The target is a YHS domain-containing protein from Algisphaera agarilytica. Its binding site consists of loops rich in aromatic residues and the helical segments beside them.

Target sequence: MTAPQALSQADGNVDKNGVAIKGYDPVAYFPDHGGEATKGKKDITAEYNGAVYRFASEANRDVFLSDPEAYAPAYGGWCAYAMADGKPVTVDPKRFEVHDGRLFLFYRDWFTDTLKPWQKDRDTLRDRADRAWSEIVEESEG

Starting minibinder, 63 residues: SEEDIKIARELLKAMQEDEEAFKKWMPVAVRAQEEFKEEFGDEGTEEDFLEIFYRYLKKELSQ

A model of the two together, with the target as the first chain:
């Protein structure tokens, strides 16, 4: 007898080992916990919704475990800007924004920084990204 | 070539100022960035990225 696995991780931005955020600590992004993109350690981990999160410290892992939904990245860790168009695009884990208690991650290359256009139209793009992500998750739950 | 790099650079710059161009060509840029990071990590140059971008751009245009 096996419980079904949570489906959100099947749609999330994880590597082949299920590691989210390319191993960056999801808690460290938040202002109360450093406010910086910080690499997690391989041996300090927790699983949430089928994704493996790494942490820079045991303290950060404890914070995450107290309320994982509060610290997990929006949209399964896909680029927030691209998710407004329903496109799962990978991110630069060093490019982020914490806004209204939510962690958003963004694509960046030598010429393009998707955080910039996101910030110019944040409320509209966030509403679109929320809807697009919900549809992706609902379709995978079938 | 130097001309290929110039073409790639001009398209990428134009994309930053034209939303329709941005949406059209961003998939090409994303694929190029993935290969760039796999090959060069944090030590590549702008021209390394542009060469990869141009190669994917040509592939997209030749259909």
């Amino acid at each position: 007898m096996t419980a079904p696995q949570a489906l959100s991780q099947a749609d999330g931005n994880v590597d082949k080992n299920g590691v989210a955020i390319k191993g960056y600590d999801p808690v460290a992004y938040f202002p109360d916990h450093g406010g910086e993109a910080t690499k997690g350690k391989k041996d300090i981990t927790a699983e949430y919704n089928g994704a493996v999160y790494r942490f820079a410290s045991e303290a950060n892992r404890d914070v995450f475990l107290s309320d994982p939904e509060a610290y997990a990245p929006a949209y399964g860790g896909w680029c927030a800007y691209a998710m407004a168009d329903g496109k799962p695009v990978t991110v630069d884990p060093k490019r982020f924004e914490v806004h209204d208690g939510r962690l958003f991650l963004f694509y960046r290359d030598w010429f393009t920084d998707t955080l910039k256009p996101w910030q110019k139209d944040r409320d509209t793009l966030r509403d679109r990204a929320d809807r697009a992500w919900s549809e992706i998750v609902e379709e995978s739950e079938g | 070539s130097e001309e290929d790099i110039k073409i790639a650079r001009e398209l990428l710059k134009a994309m930053q100022e034209d939303e329709e161009a941005f949406k059209k060509w961003m998939p090409v840029a994303v694929r190029a960035q993935e290969e760039f990071k796999e090959e060069f990590g944090d030590e590549g140059t702008e021209e390394d990225f542009l060469e990869i971008f141009y190669r994917y751009l040509k592939k997209e245009l030749s259909q």

Initially, binder helices 1 and 3 gather around target Phe111, with helix 3 also meeting Trp110, while helix 2 runs across target Tyr81, Val89, Tyr107 and Thr112. All structures and binding outcomes described here are computational estimates, and none has been measured. Each candidate is made from, and compared with, the best design so far, called the parent.

## Candidate 1

K23H is expected to give a much weaker binder. Lys23 sits near the like-charged target Arg128, whereas histidine touches target Asp85 and makes a backbone hydrogen bond with Lys87. Binder Gln16 and Met26, however, both lose target Thr112, which may outweigh any relief of repulsion.

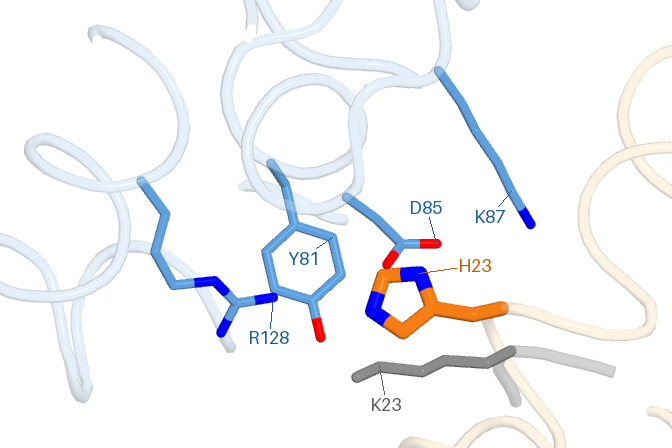
K23H with target Tyr81, Asp85, Lys87 and Arg128, showing the old side chain in gray, the new in orange and target residues in blue. Only one of the repeated predictions is pictured each time, with dashes for its possible hydrogen bonds; only those that persist from model to model count as bonds in the text.

## Candidate 2

E46Y is computed to be strongly unfavorable. Glu46 rests against target Trp110 and Phe111, and with tyrosine no reliable binding arrangement emerges. Another ring may be too bulky beside this aromatic pair.

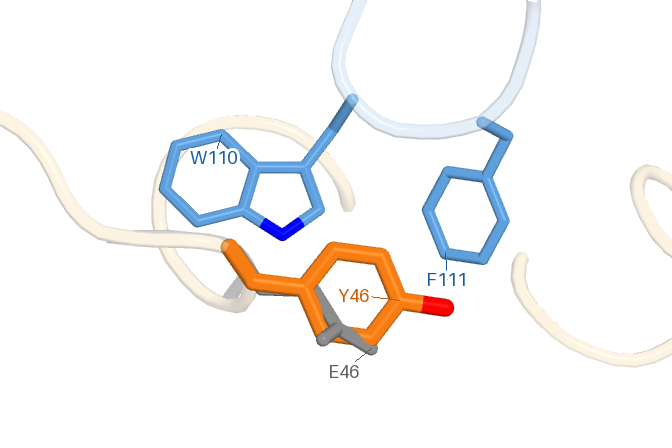
E46Y, overlaid on the parent's pose, beside target Trp110 and Phe111.

## Candidate 3

A29Q yields a poorer predicted binder. Glutamine keeps alanine's backbone hydrogen bond to target Tyr107 and adds bonds to Asp109 and Thr112. Yet binder Lys13 loses target Phe111, and binder Gln16 and Met26 lose Thr112, suggesting that the longer side chain displaces other contacts.

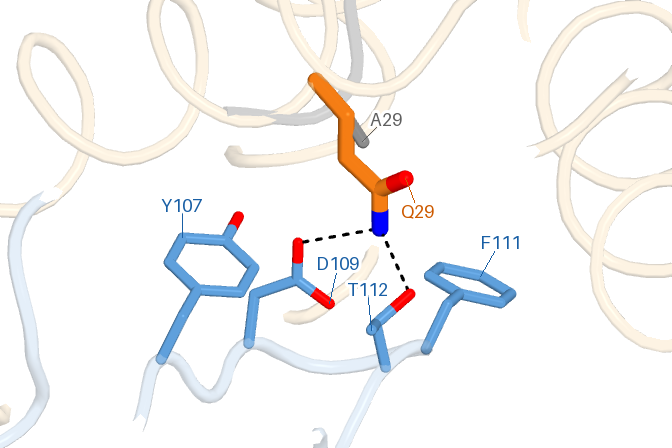
A29Q with target Tyr107, Asp109, Phe111 and Thr112.

## Candidate 4

With E34P, the design is expected to be a far weaker binder. Glu34 only grazes target Thr90, but the variant cannot be placed with confidence. Proline lacks a backbone amide hydrogen and may disrupt helix 2 at this position.

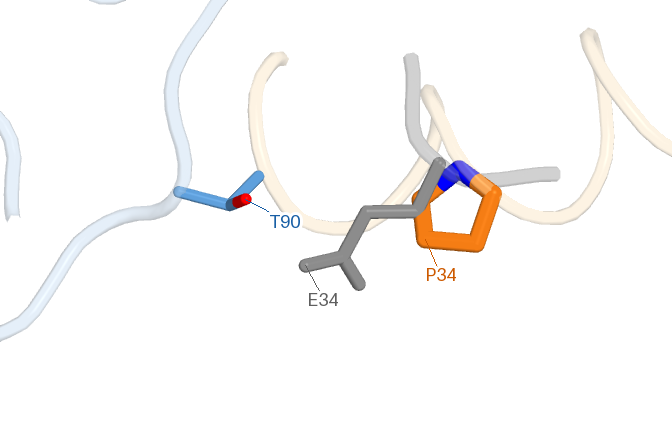
E34P, overlaid on the parent's pose, near target Thr90.

## Candidate 5

M26Y and R55K together are computed to be favorable, and both carry forward. In helix 2, Met26 contacts target Tyr107 and Thr112, whereas tyrosine lies against Tyr81 and Ala82. Binder Gln16 shifts its hydrogen bond from target Thr112 to the Asp113 backbone, binder Phe22 gains target Thr114, and binder Gln33 loses its bond to target Arg108. Position 55 makes no lasting target contact either way, so tyrosine is the likelier contributor, although neither edit is tested alone.

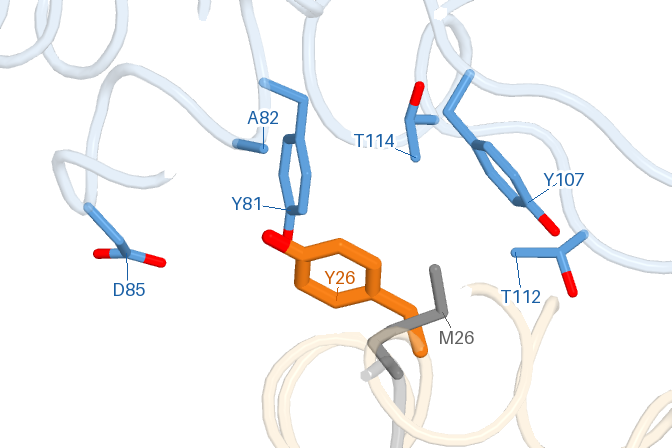
M26Y with target Tyr81, Ala82, Tyr107 and Thr112.

## Candidate 6

R9E with F22Y makes a much poorer predicted binder. In the parent, Arg9 touches target Phe111, and Phe22 nestles among target Tyr81, Thr112, Thr114 and Pro117. The variant has no dependable pose, which could reflect the charge reversal, a hydroxyl forced into a snug site, or both.

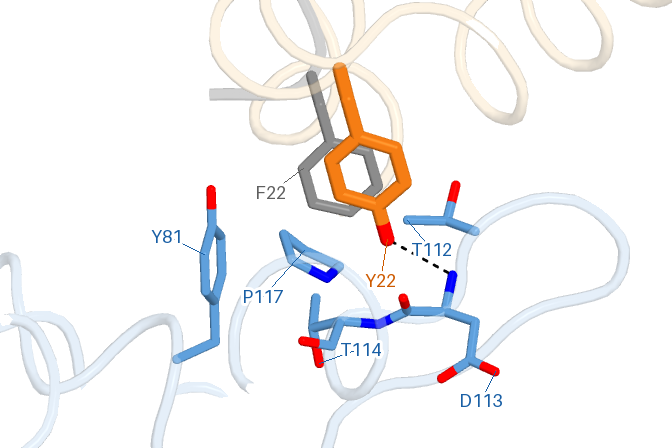
F22Y among target Tyr81, Thr112, Thr114 and Pro117.

## Candidate 7

Y26R is computed to be highly unfavorable. The ring lying on target Tyr81 and Ala82 is removed, and the binder's placement becomes uncertain. A flexible, charged side chain probably covers this patch poorly, despite the nearby target Asp85.

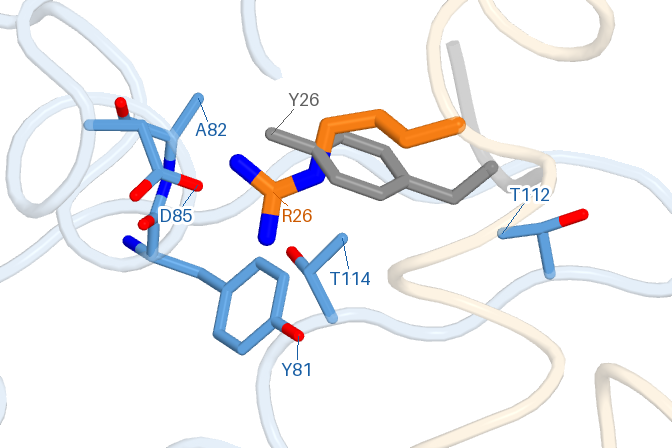
Y26R, overlaid on the parent's pose, with target Tyr81, Ala82 and Asp85.

## Candidate 8

Q16D is expected to produce a weaker binder. From helix 1, Gln16 leans on target Asp113 and hydrogen-bonds to its backbone. The shorter aspartate instead forms a salt bridge with target Lys116, which apparently does not repay the loss.

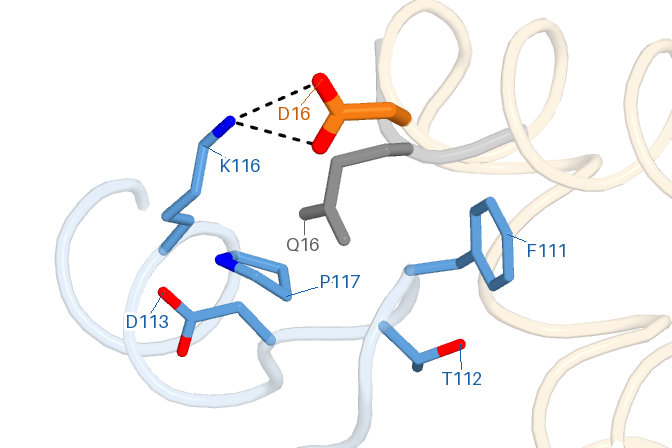
Q16D near target Thr112, Asp113 and Lys116.

## Candidate 9

Combining Q33V and L50K gives a far poorer predicted binder. The parent's Gln33 contacts target Tyr107 and its Leu50 contacts target Phe111, but the variant finds no convincing fit. Valine is short and less suited to helices, while lysine brings charge to a nonpolar contact, so either could be responsible.

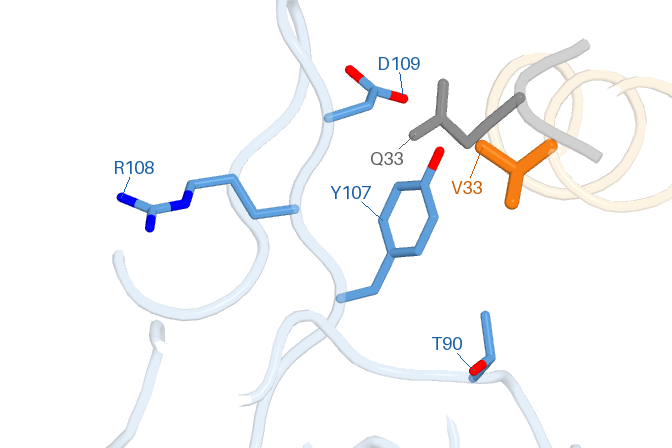
Q33V with target Thr90, Tyr107, Arg108 and Asp109.

## Candidate 10

Y26F is computed to be roughly neutral, and the parent keeps tyrosine. Without the hydroxyl, the ring moves from target Tyr81 and Ala82 to Tyr107, Thr112 and Thr114. Binder Gln16 and Gln33 recover their original hydrogen bonds, so two contact arrangements seem to serve about equally well.

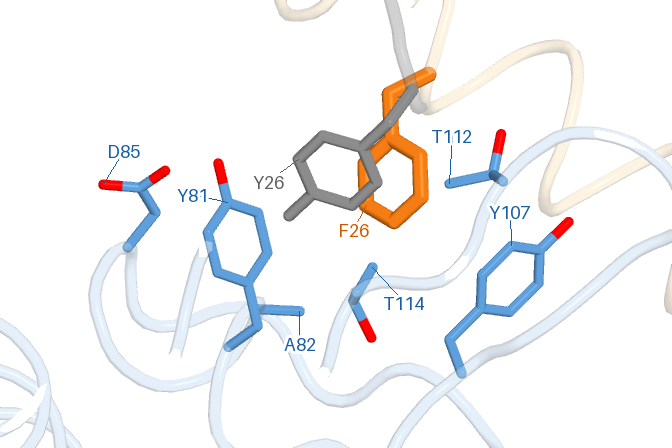
Y26F with target Tyr81, Ala82, Tyr107, Thr112 and Thr114.

## Candidate 11

The E46Q variant is expected to be a stronger binder and becomes the parent. Glutamine meets target Trp110 and Phe111 as glutamate does, while binder Arg9 loses Phe111, so contacts alone do not explain the gain. A neutral amide of similar size may be easier to shield from water against these rings.

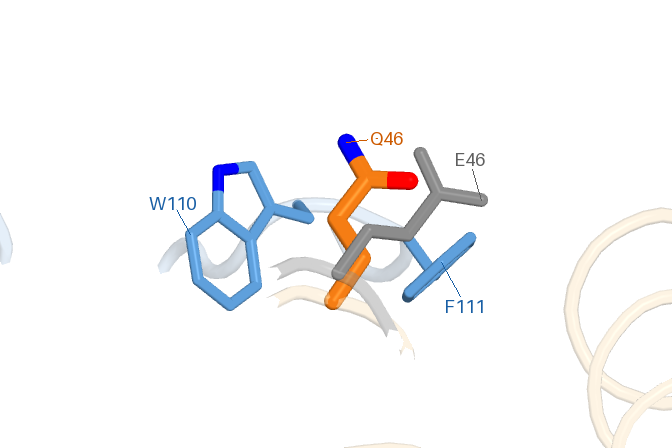
E46Q beside target Trp110 and Phe111.

## Candidate 12

F22H is computed to be very unfavorable. Phe22 contacts target Tyr81, Pro117 and the stretch from Thr112 to Thr114, whereas histidine leaves the complex poorly defined. Its smaller, more polar ring probably cannot reproduce that packing.

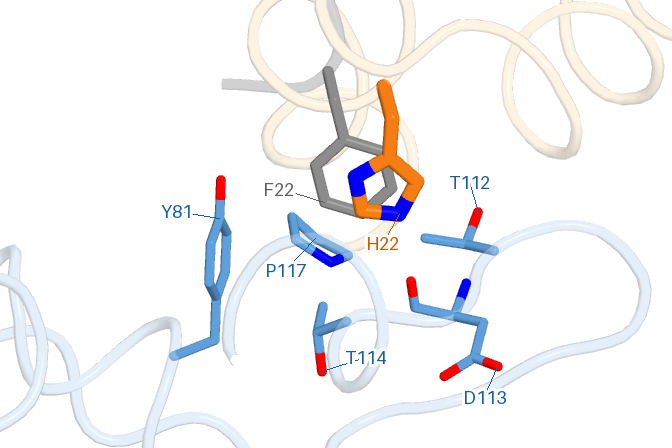
F22H among target Tyr81, Thr112, Asp113, Thr114 and Pro117.

## Candidate 13

Q46Y results in a much poorer predicted binder. Glutamine's fit against target Trp110 and Phe111 gives way to an uncertain pose. Tyrosine thus fares badly whether it replaces an acid or an amide, consistent with limited room.

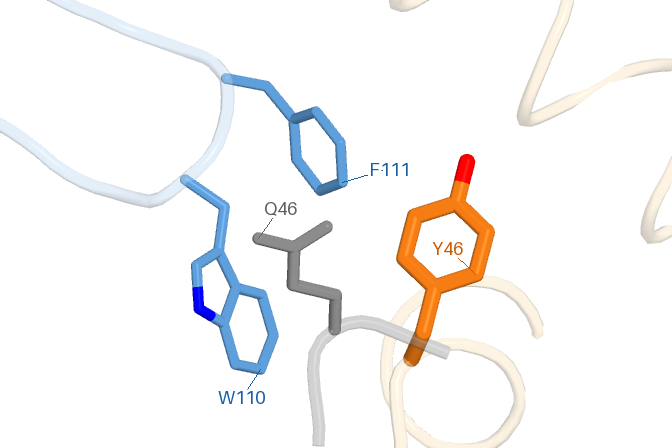
Q46Y beside target Trp110 and Phe111.

## Candidate 14

A29P is computed to be favorable and is carried forward. Like alanine, proline touches target Thr112 and makes a backbone hydrogen bond with Tyr107. Binder Tyr26 gains a hydrogen bond to target Asp85, while binder Phe22 loses target Asp113. Although proline often disturbs helices, here its compact ring may adjust helix 2 to suit the target.

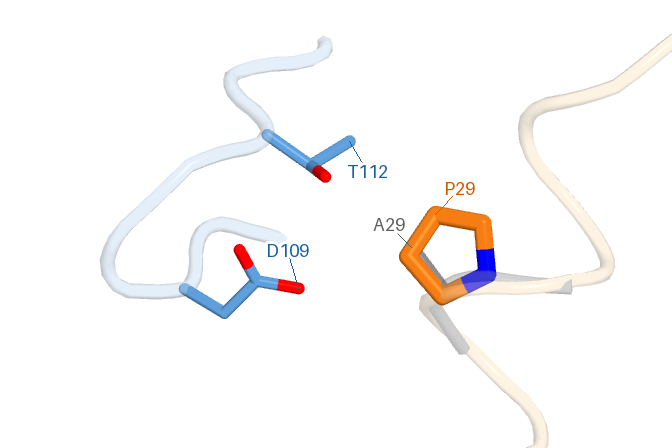
A29P near target Asp109 and Thr112.

## Candidate 15

K23E plus Y26V is expected to give a far weaker binder. Lys23 only brushes target Tyr81, whereas binder Tyr26 covers target Tyr81 and Ala82 and bonds to Asp85. No trustworthy pose remains, plausibly because valine lacks that reach, though the charge reversal may contribute.

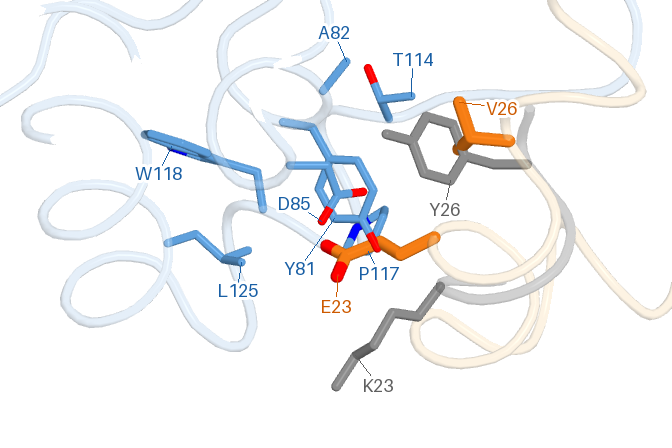
Y26V and K23E, overlaid on the parent's pose, near target Tyr81, Ala82 and Asp85.

## Candidate 16

Y26F and Q46I are jointly computed to be strongly unfavorable. The binding geometry becomes uncertain, and branched isoleucine may fit target Trp110 and Phe111 less well than glutamine. However, Y26F cannot be assumed harmless from candidate 10, because it now removes a hydrogen bond to target Asp85.

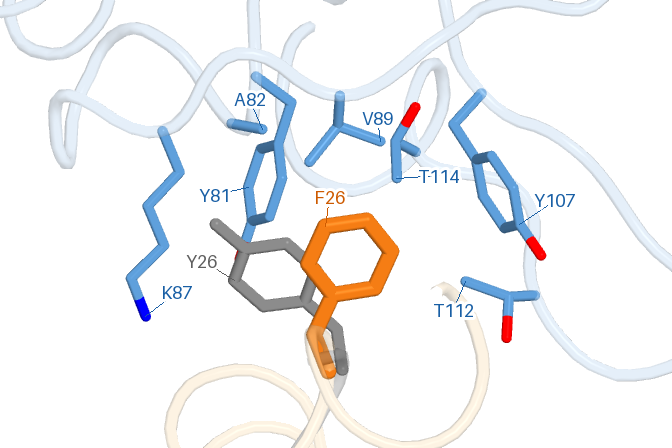
Y26F with target Tyr81, Ala82, Val89 and Tyr107.

## Candidate 17

Q16F makes a far poorer predicted binder. Phenylalanine touches target Thr112 but cannot supply glutamine's hydrogen bond to the Asp113 backbone. The salt bridge between binder Glu19 and target Lys120 also disappears, and both polar losses may matter.

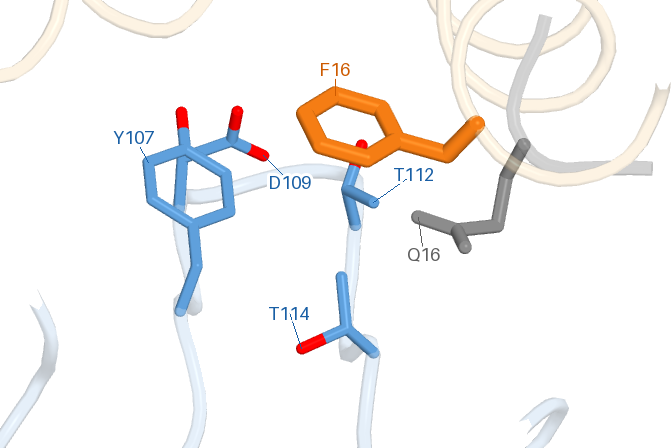
Q16F, with the parent overlaid on the new pose, near target Tyr107, Asp109, Thr112 and Thr114.

## Candidate 18

F36L leaves predicted binding about unchanged and is not adopted. Leucine preserves the contact from helix 2 to target Trp110, and binder Arg9 regains target Phe111. A nonpolar side chain seems sufficient here without a ring.

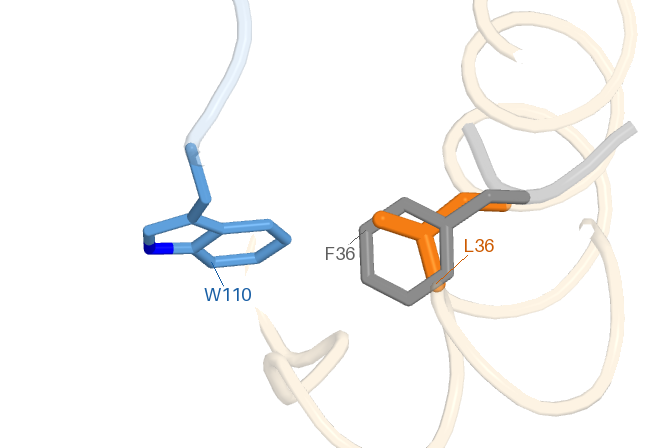
F36L beside target Trp110.

## Candidate 19

With Q46L and F49S, the design is expected to be a much weaker binder. Both original helix 3 residues contact target Trp110 and Phe111, and Phe49 also reaches target Asp109. The variant has no well-defined pose. Serine likely leaves a gap against the rings, but its effect cannot be separated from leucine's.

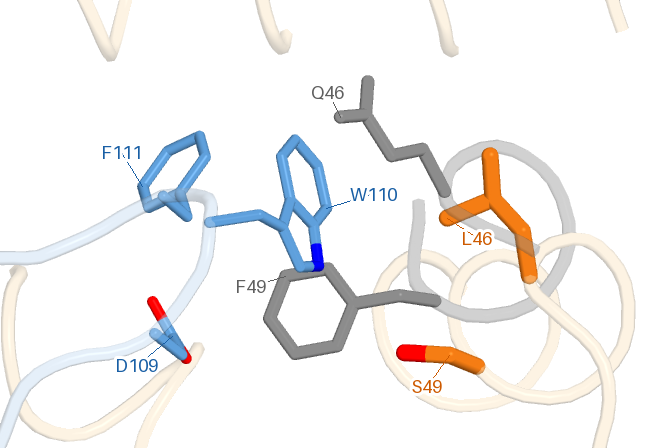
F49S and Q46L with target Asp109, Trp110 and Phe111.

## What the target favors

The best design is candidate 14, which carries M26Y, A29P, E46Q and R55K and is expected to be a much stronger binder than the starting design.

Final sequence: SEEDIKIARELLKAMQEDEEAFKKWYPVPVRAQEEFKEEFGDEGTQEDFLEIFYKYLKKELSQ

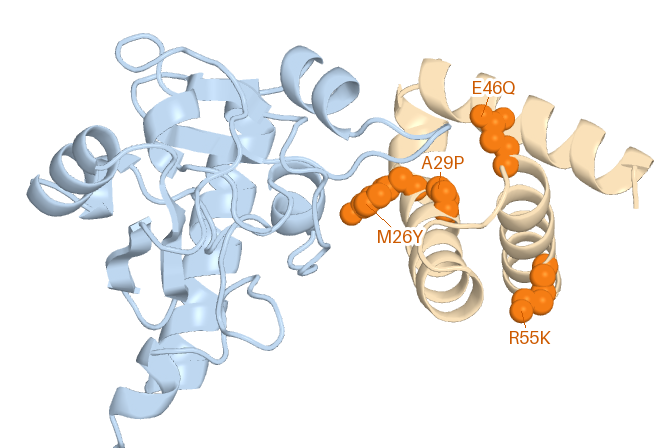
The final complex, with the target in pale blue, the binder in pale orange and side chains that differ from the start as orange spheres.

The predictions favor a largely nonpolar surface around target Trp110 and Phe111, supplied by binder Leu12, Phe36, Phe49 and Leu50, with leucine also acceptable at 36. Beside them, position 46 does best with neutral glutamine. Along binder helix 2, the preferred residues are phenylalanine at 22, against target Tyr81 and Pro117, an aromatic ring at 26, where tyrosine can also reach target Asp85, and compact proline at 29. Binder Val30 and Gln33 cover target Tyr107, while binder Gln16 and Glu19 provide polar links to the target's Asp113 backbone and Lys120.

The predictions argue against histidine at binder positions 22 and 23, arginine at 26, glutamine at 29, proline at 34, tyrosine at 46, and aspartate or phenylalanine at 16. They also caution against adding a hydrogen bond or salt bridge without weighing the contacts it displaces.